# Reshaping an antibody against ribosome-binding factor A

The target is ribosome-binding factor A from [Eubacterium] brachy, a protein that helps the small ribosomal subunit mature. The site spans helices, strands and loops, with both hydrophobic and acidic side chains. The binder is an antibody Fv, and each chain is numbered sequentially rather than by an antibody scheme.

Target: MGRGYRAGRLGEEIRKVASELLIHQLKDPRLMTGMVGVTGVDVSADGSYATIYMSYLPVGDMDNLNVEKAKKDVIEAMEHSKGIIKREIGKHVKIRHIPELLFKYDKSLDYGRRIDELIEQVHKDEE

Starting antibody: VH: QVQLQESGPGLVKPSETLSLTCSVSGASINNRLWIWIRQPAGKGLEWIGRFFTPQLPYYNPSLRSRVTMSVDTSKNQFSLKLTSVTAADTAVYYCARQGVGGERGGVVDYWGQGTLVTVSS VL: DIQMTQSPATLSASVGDRVSITCRASQSINNALAWYQQKPGKAPKLLIYKASTLQSGVPSRFSGSGSGSEFTLTISSLQPDDFAIYYCQQSRLASVTFGQGTKVEIK

Nothing has been assayed: all structures and effects on binding are model predictions.

## Step 1: light-chain A94S

Light-chain Ala94 rests against the target's Gly34 and Val59. A94S is predicted to be unfavorable for binding, so Ala stays. The variant cannot be placed reliably, but a hydroxyl may suit this nonpolar spot poorly.

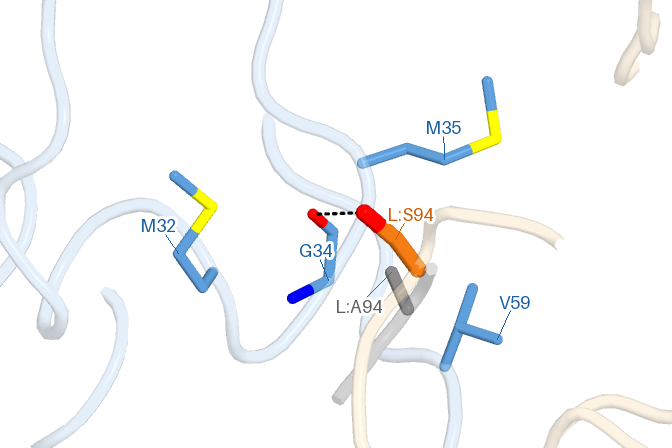
Light-chain A94S near target Met32, Gly34, Met35 and Val59, with the old side chain gray, the new one orange and the target blue. Here and below, any dashes link polar atoms that lie close in one sampled model; only those that persist from model to model count as bonds in the text.

## Step 2: heavy-chain P57I/Y58L

Heavy-chain Pro57 makes no lasting contact, while Tyr58 touches the target's Ile23 and Met35. With P57I/Y58L, the predicted interaction is reinforced, and both replacements carry forward.

Ile57 takes over target Ile23, and Leu58 keeps Met35. Two aliphatic side chains may cover this greasy patch better than one aromatic ring, though their contributions cannot be separated.

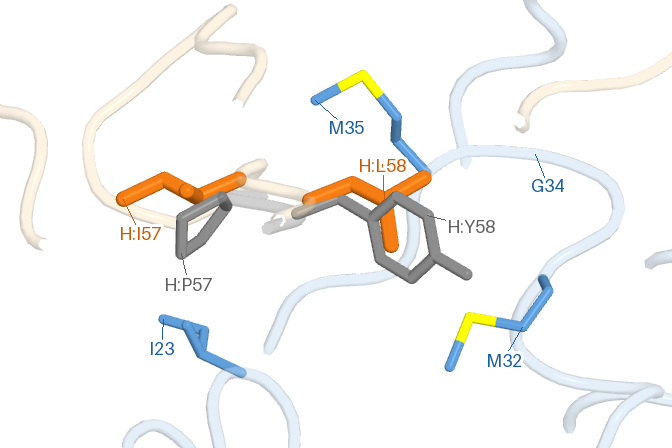
Heavy-chain P57I/Y58L near target Ile23, Met32, Gly34 and Met35, with the old binder laid onto the new pose.

## Step 3: heavy-chain R32L/I57M

Heavy-chain Arg32 lies against the target's Val122 and forms salt bridges with Asp125 and Glu126, while heavy-chain Ile57 covers target Ile23. Here R32L/I57M lowers predicted binding and is dropped.

Leu32 reaches only target Gln121, and Met57 leaves Ile23, just grazing Met35. Either the lost charge or the lost packing could be responsible, even though other heavy-chain arginines pick up the acids.

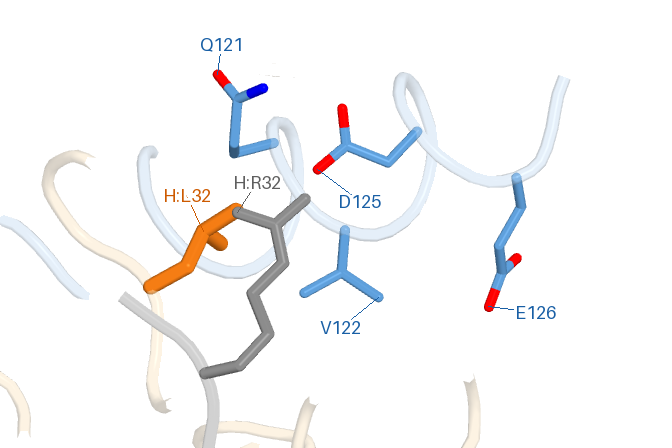
Heavy-chain R32L near target Gln121, Val122, Asp125 and Glu126.

## Step 4: heavy-chain F52D and light-chain A32G

Heavy-chain Phe52 nestles among the target's Leu57, Tyr111 and Leu118, and light-chain Ala32 brushes target Asp61. Predicted affinity after these replacements stands far below that of the best design so far, and neither is kept.

No dependable structure emerges. Burying a carboxylate among hydrophobic residues is a plausible cause, though glycine may also loosen the light-chain loop.

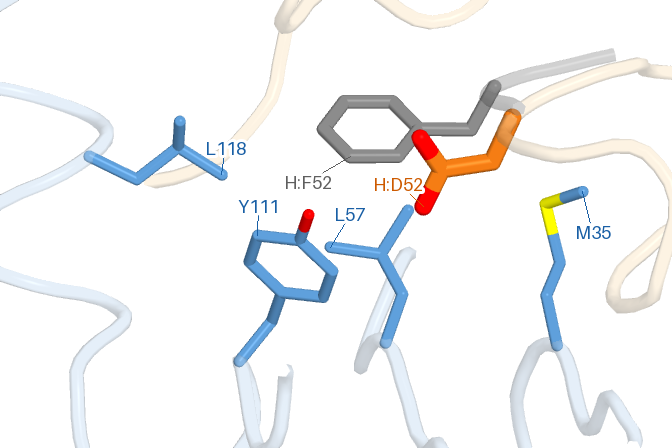
Heavy-chain F52D near target Met35, Leu57, Tyr111 and Leu118, with the variant laid onto the earlier design's pose.

## Step 5: heavy-chain N31Q and light-chain R92S

Heavy-chain Asn31 touches the target's Leu118, and light-chain Arg92 hydrogen-bonds to the backbone of target Asp61. Given these replacements, the variant is expected to roughly equal the best design so far, which stays in place.

Gln31 skims the target helix around Leu118. Ser92 bonds to Asp61 backbone to backbone, which suggests the long arginine side chain is dispensable.

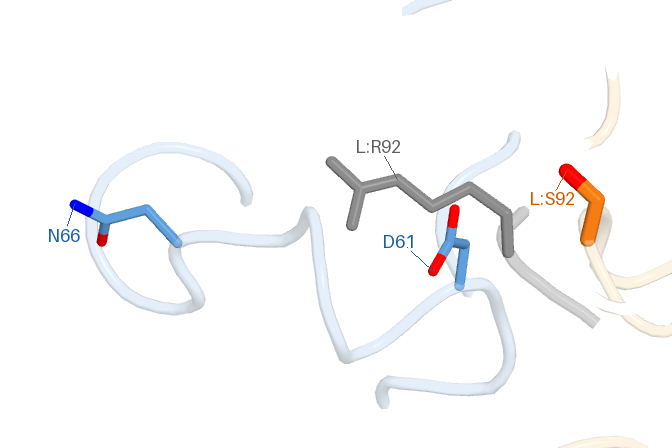
Light-chain R92S near target Asp61 and Asn66.

## Step 6: heavy-chain R32L/L56P

Heavy-chain Arg32 pairs with the target's Asp125 and Glu126, while heavy-chain Leu56 lies across target Met35, Val36, Ser55 and Tyr111. R32L/L56P is predicted to be highly unfavorable for binding and is discarded.

The modelled complex is too uncertain to read. Leucine cannot form the salt bridges, and proline shortens a well-packed side chain while constraining the loop, so both may contribute.

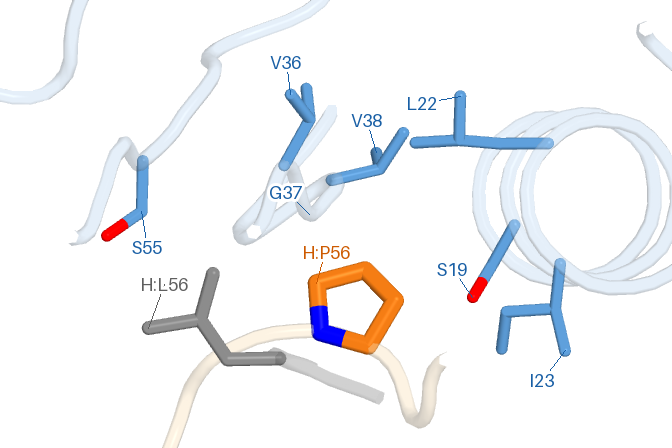
Heavy-chain L56P near target Leu22, Ile23, Val36, Val38 and Ser55, with the variant laid onto the earlier design's pose.

## Step 7: light-chain A32Y

Light-chain Ala32 only just reaches the target's Asp61. With A32Y, the predicted interaction is essentially undisturbed, and Ala remains.

Tyr32 hydrogen-bonds to target Asp61, Asp63 and the backbone of Met62. However, backbone bonds from heavy-chain Gly106 to target Val59 and from light-chain Ser91 to target Asp61 disappear, so gains and losses may cancel.

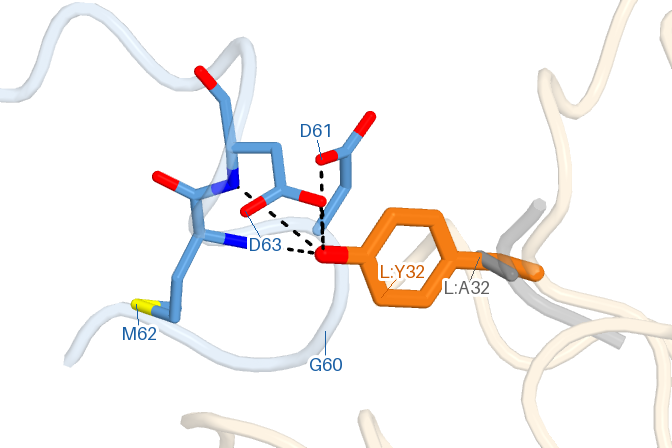
Light-chain A32Y near target Gly60, Asp61, Met62 and Asp63.

## Step 8: heavy-chain Y59L

Heavy-chain Tyr59 sits against the target's Ile23 and His24. Here Y59L raises predicted binding and joins the best design so far.

Leu59 keeps the same partners, and heavy-chain Arg64 now touches target Gln25. The contacts do not clearly explain the gain, but the smaller side chain may settle more comfortably against this helix.

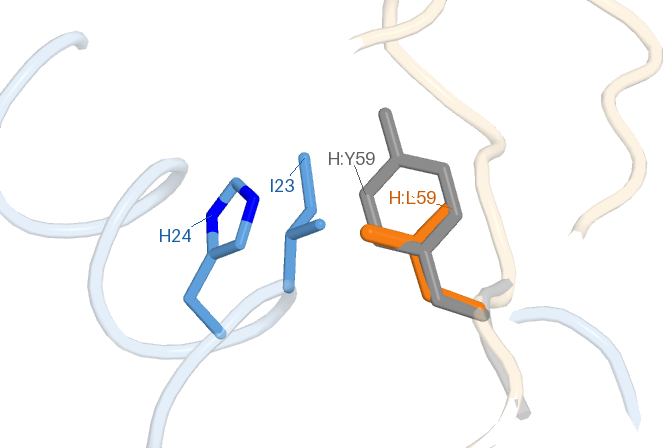
Heavy-chain Y59L near target Ile23 and His24.

## Step 9: heavy-chain N31K/R32I

Heavy-chain Asn31 contacts the target's Leu118, and Arg32 engages its Val122, Asp125 and Glu126. Computed affinity after N31K/R32I stands far below that of the best design so far, so both are rejected.

Lys31 merely grazes target Gln121, and Ile32 finds no stable partner. Moving the positive charge one position along apparently cannot preserve this loop's grip on the helix.

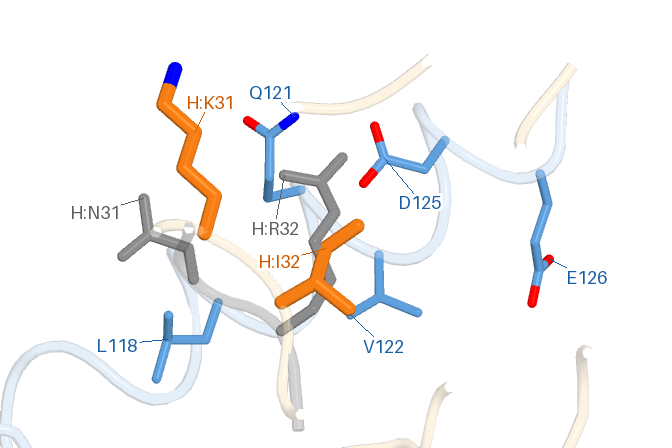
Heavy-chain N31K/R32I near target Leu118, Gln121, Val122, Asp125 and Glu126.

## Step 10: heavy-chain L33S/L56R

Heavy-chain Leu33 touches the target's Met35 and Val59, and heavy-chain Leu56 covers target Met35, Val36 and Tyr111. Given L33S/L56R, the variant is expected to fall well short of the best design so far and is set aside.

Ser33 loses hold of the target. Arg56 lies along target Met35 and Leu57 and hydrogen-bonds to Ser55, but both it and heavy-chain Phe52 are now off Tyr111. One polar bond probably cannot repay so much lost hydrophobic contact.

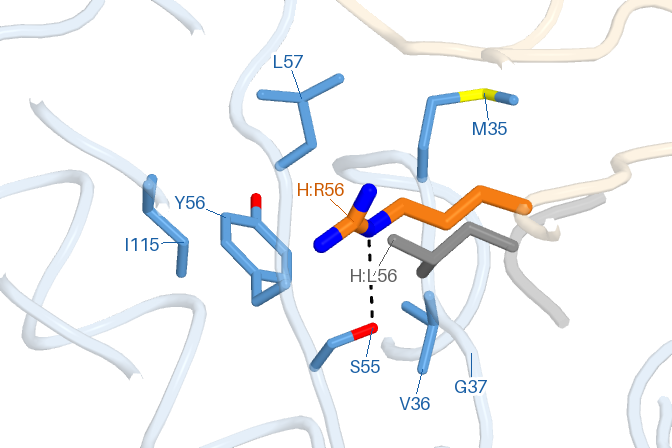
Heavy-chain L56R near target Met35, Val36, Ser55 and Leu57.

## Step 11: heavy-chain E103K and light-chain A32Y

Heavy-chain Glu103 has no consistent target partner, and light-chain Ala32 now rests against target Asp61. The pair of replacements is predicted to be favorable for binding, and both carry forward.

Tyr32 covers target Gly60 and Asp61 and hydrogen-bonds to the latter, while heavy-chain Val100 gains a backbone bond to Gly60. Lys103 makes no regular contact, although its charge may suit the acidic surface at a distance. A32Y alone was predicted to be neutral before Y59L arrived, so the gain could come from the lysine, the changed background or the combination.

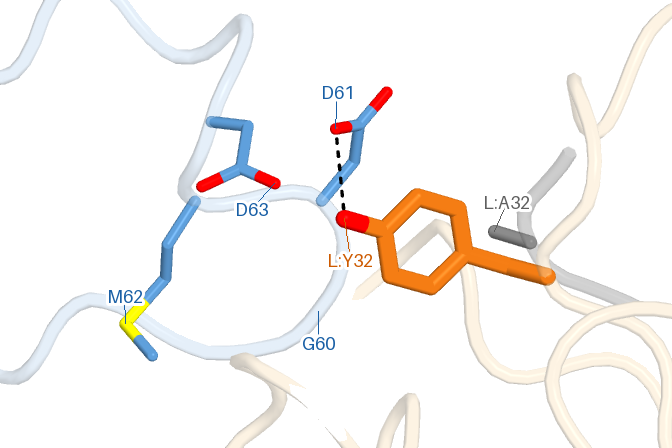
Light-chain A32Y near target Gly60, Asp61, Met62 and Asp63.

## Step 12: heavy-chain F52Y/L56P

Heavy-chain Phe52 touches the target's Leu57 and Tyr111, and heavy-chain Leu56 meets target Met35, Val36 and Tyr111. With F52Y/L56P, the predicted interaction is undermined, and the originals stay.

Tyr52 contacts target Leu57 and Ile115, while Pro56 contacts target Met35, Val36 and Leu57. Neither reaches Tyr111, which may explain the decline.

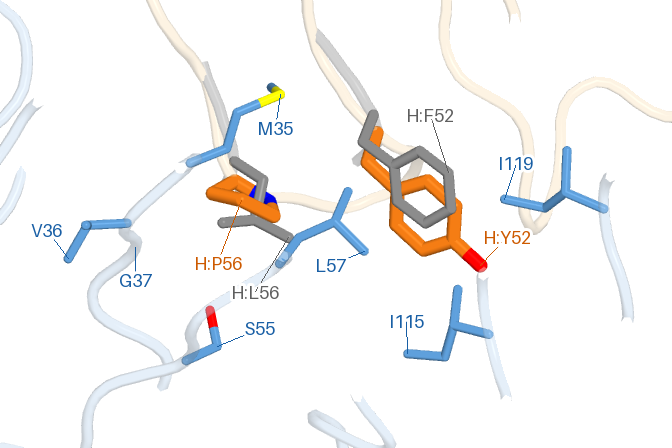
Heavy-chain F52Y/L56P near target Met35, Val36, Leu57 and Ile115.

## Step 13: heavy-chain L59Y/V100P

Heavy-chain Leu59 rests against the target's Ile23 and His24. Heavy-chain Val100 touches target Met62, Ile115 and Ile119 and makes a backbone bond to Gly60. Here L59Y/V100P lowers predicted binding and is not retained.

Tyr59 keeps the same partners but undoes step 8. Pro100 shifts to target Asp116 and Ile119 and loses the Gly60 bond, perhaps because proline has no backbone NH. Both replacements may carry a cost.

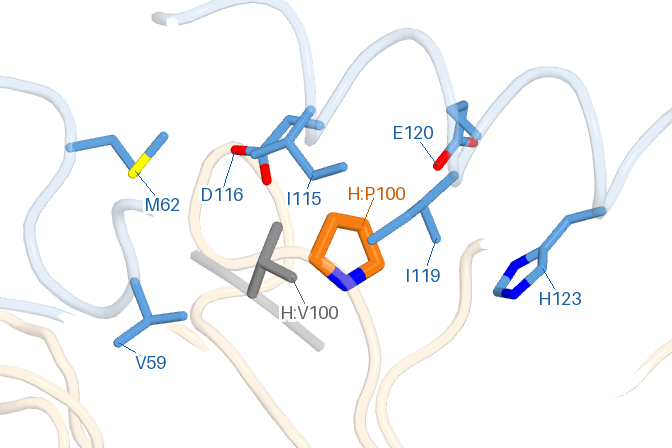
Heavy-chain V100P near target Met62, Ile115, Asp116 and Ile119.

## Step 14: heavy-chain I57F and light-chain Y32F

Heavy-chain Ile57 touches the target's Ile23, while light-chain Tyr32 covers target Gly60 and hydrogen-bonds to Asp61. Predicted affinity after these replacements stands below that of the best design so far, so neither is adopted.

Both phenylalanines preserve the packing, but Phe32 lacks the hydroxyl and loses the hydrogen bond. That is the visible loss, though the bulkier Phe57 could also fit less well.

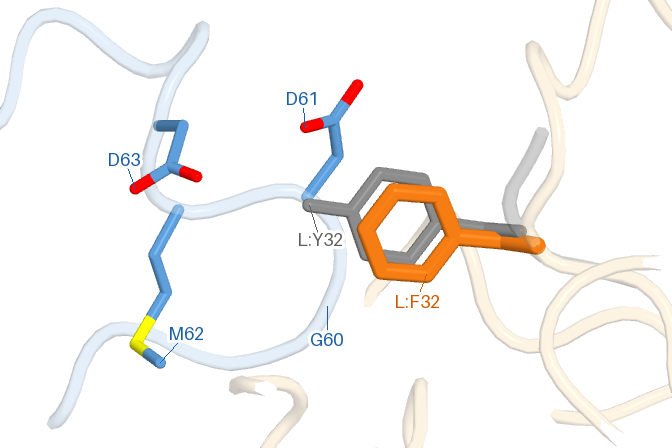
Light-chain Y32F near target Gly60, Asp61, Met62 and Asp63.

## The final design

The overall best comes from step 11 and carries heavy-chain P57I/Y58L/Y59L/E103K with light-chain A32Y. It is predicted to bind far better than the starting antibody, and its interface is modelled with confidence.

Final antibody: VH: QVQLQESGPGLVKPSETLSLTCSVSGASINNRLWIWIRQPAGKGLEWIGRFFTPQLILLNPSLRSRVTMSVDTSKNQFSLKLTSVTAADTAVYYCARQGVGGKRGGVVDYWGQGTLVTVSS VL: DIQMTQSPATLSASVGDRVSITCRASQSINNYLAWYQQKPGKAPKLLIYKASTLQSGVPSRFSGSGSGSEFTLTISSLQPDDFAIYYCQQSRLASVTFGQGTKVEIK

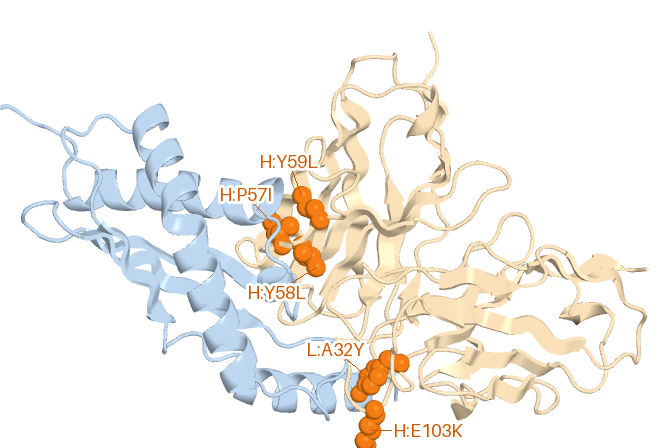
The whole final complex, with the target pale blue, the binder pale orange and side chains that differ from the start as orange spheres.

## What this target wants from a binder

The predictions favor a hydrophobic center. Heavy-chain Leu33, Phe52 and Leu56 together cover the target's Met35, Val36, Leu57 and Tyr111. Beside them, branched aliphatic residues at heavy-chain 57, 58 and 59 suit target Ile23, His24, Met32 and Met35.

At the target's Gly60–Asp61 loop, the models favor hydrogen bonds from light-chain Tyr32 and the backbone of heavy-chain Val100. Light-chain 94 does better with alanine than serine. Heavy-chain Arg32 seems worth keeping near the acidic end of the target: every variant replacing it loses predicted affinity, although the final model shows only its contact with target Val122.

The predictions argue against charged or small polar residues in the center, proline at heavy-chain 56 or 100, and tyrosine in place of heavy-chain Leu59. Most of these warnings come from paired replacements, so the blame at any one position remains uncertain.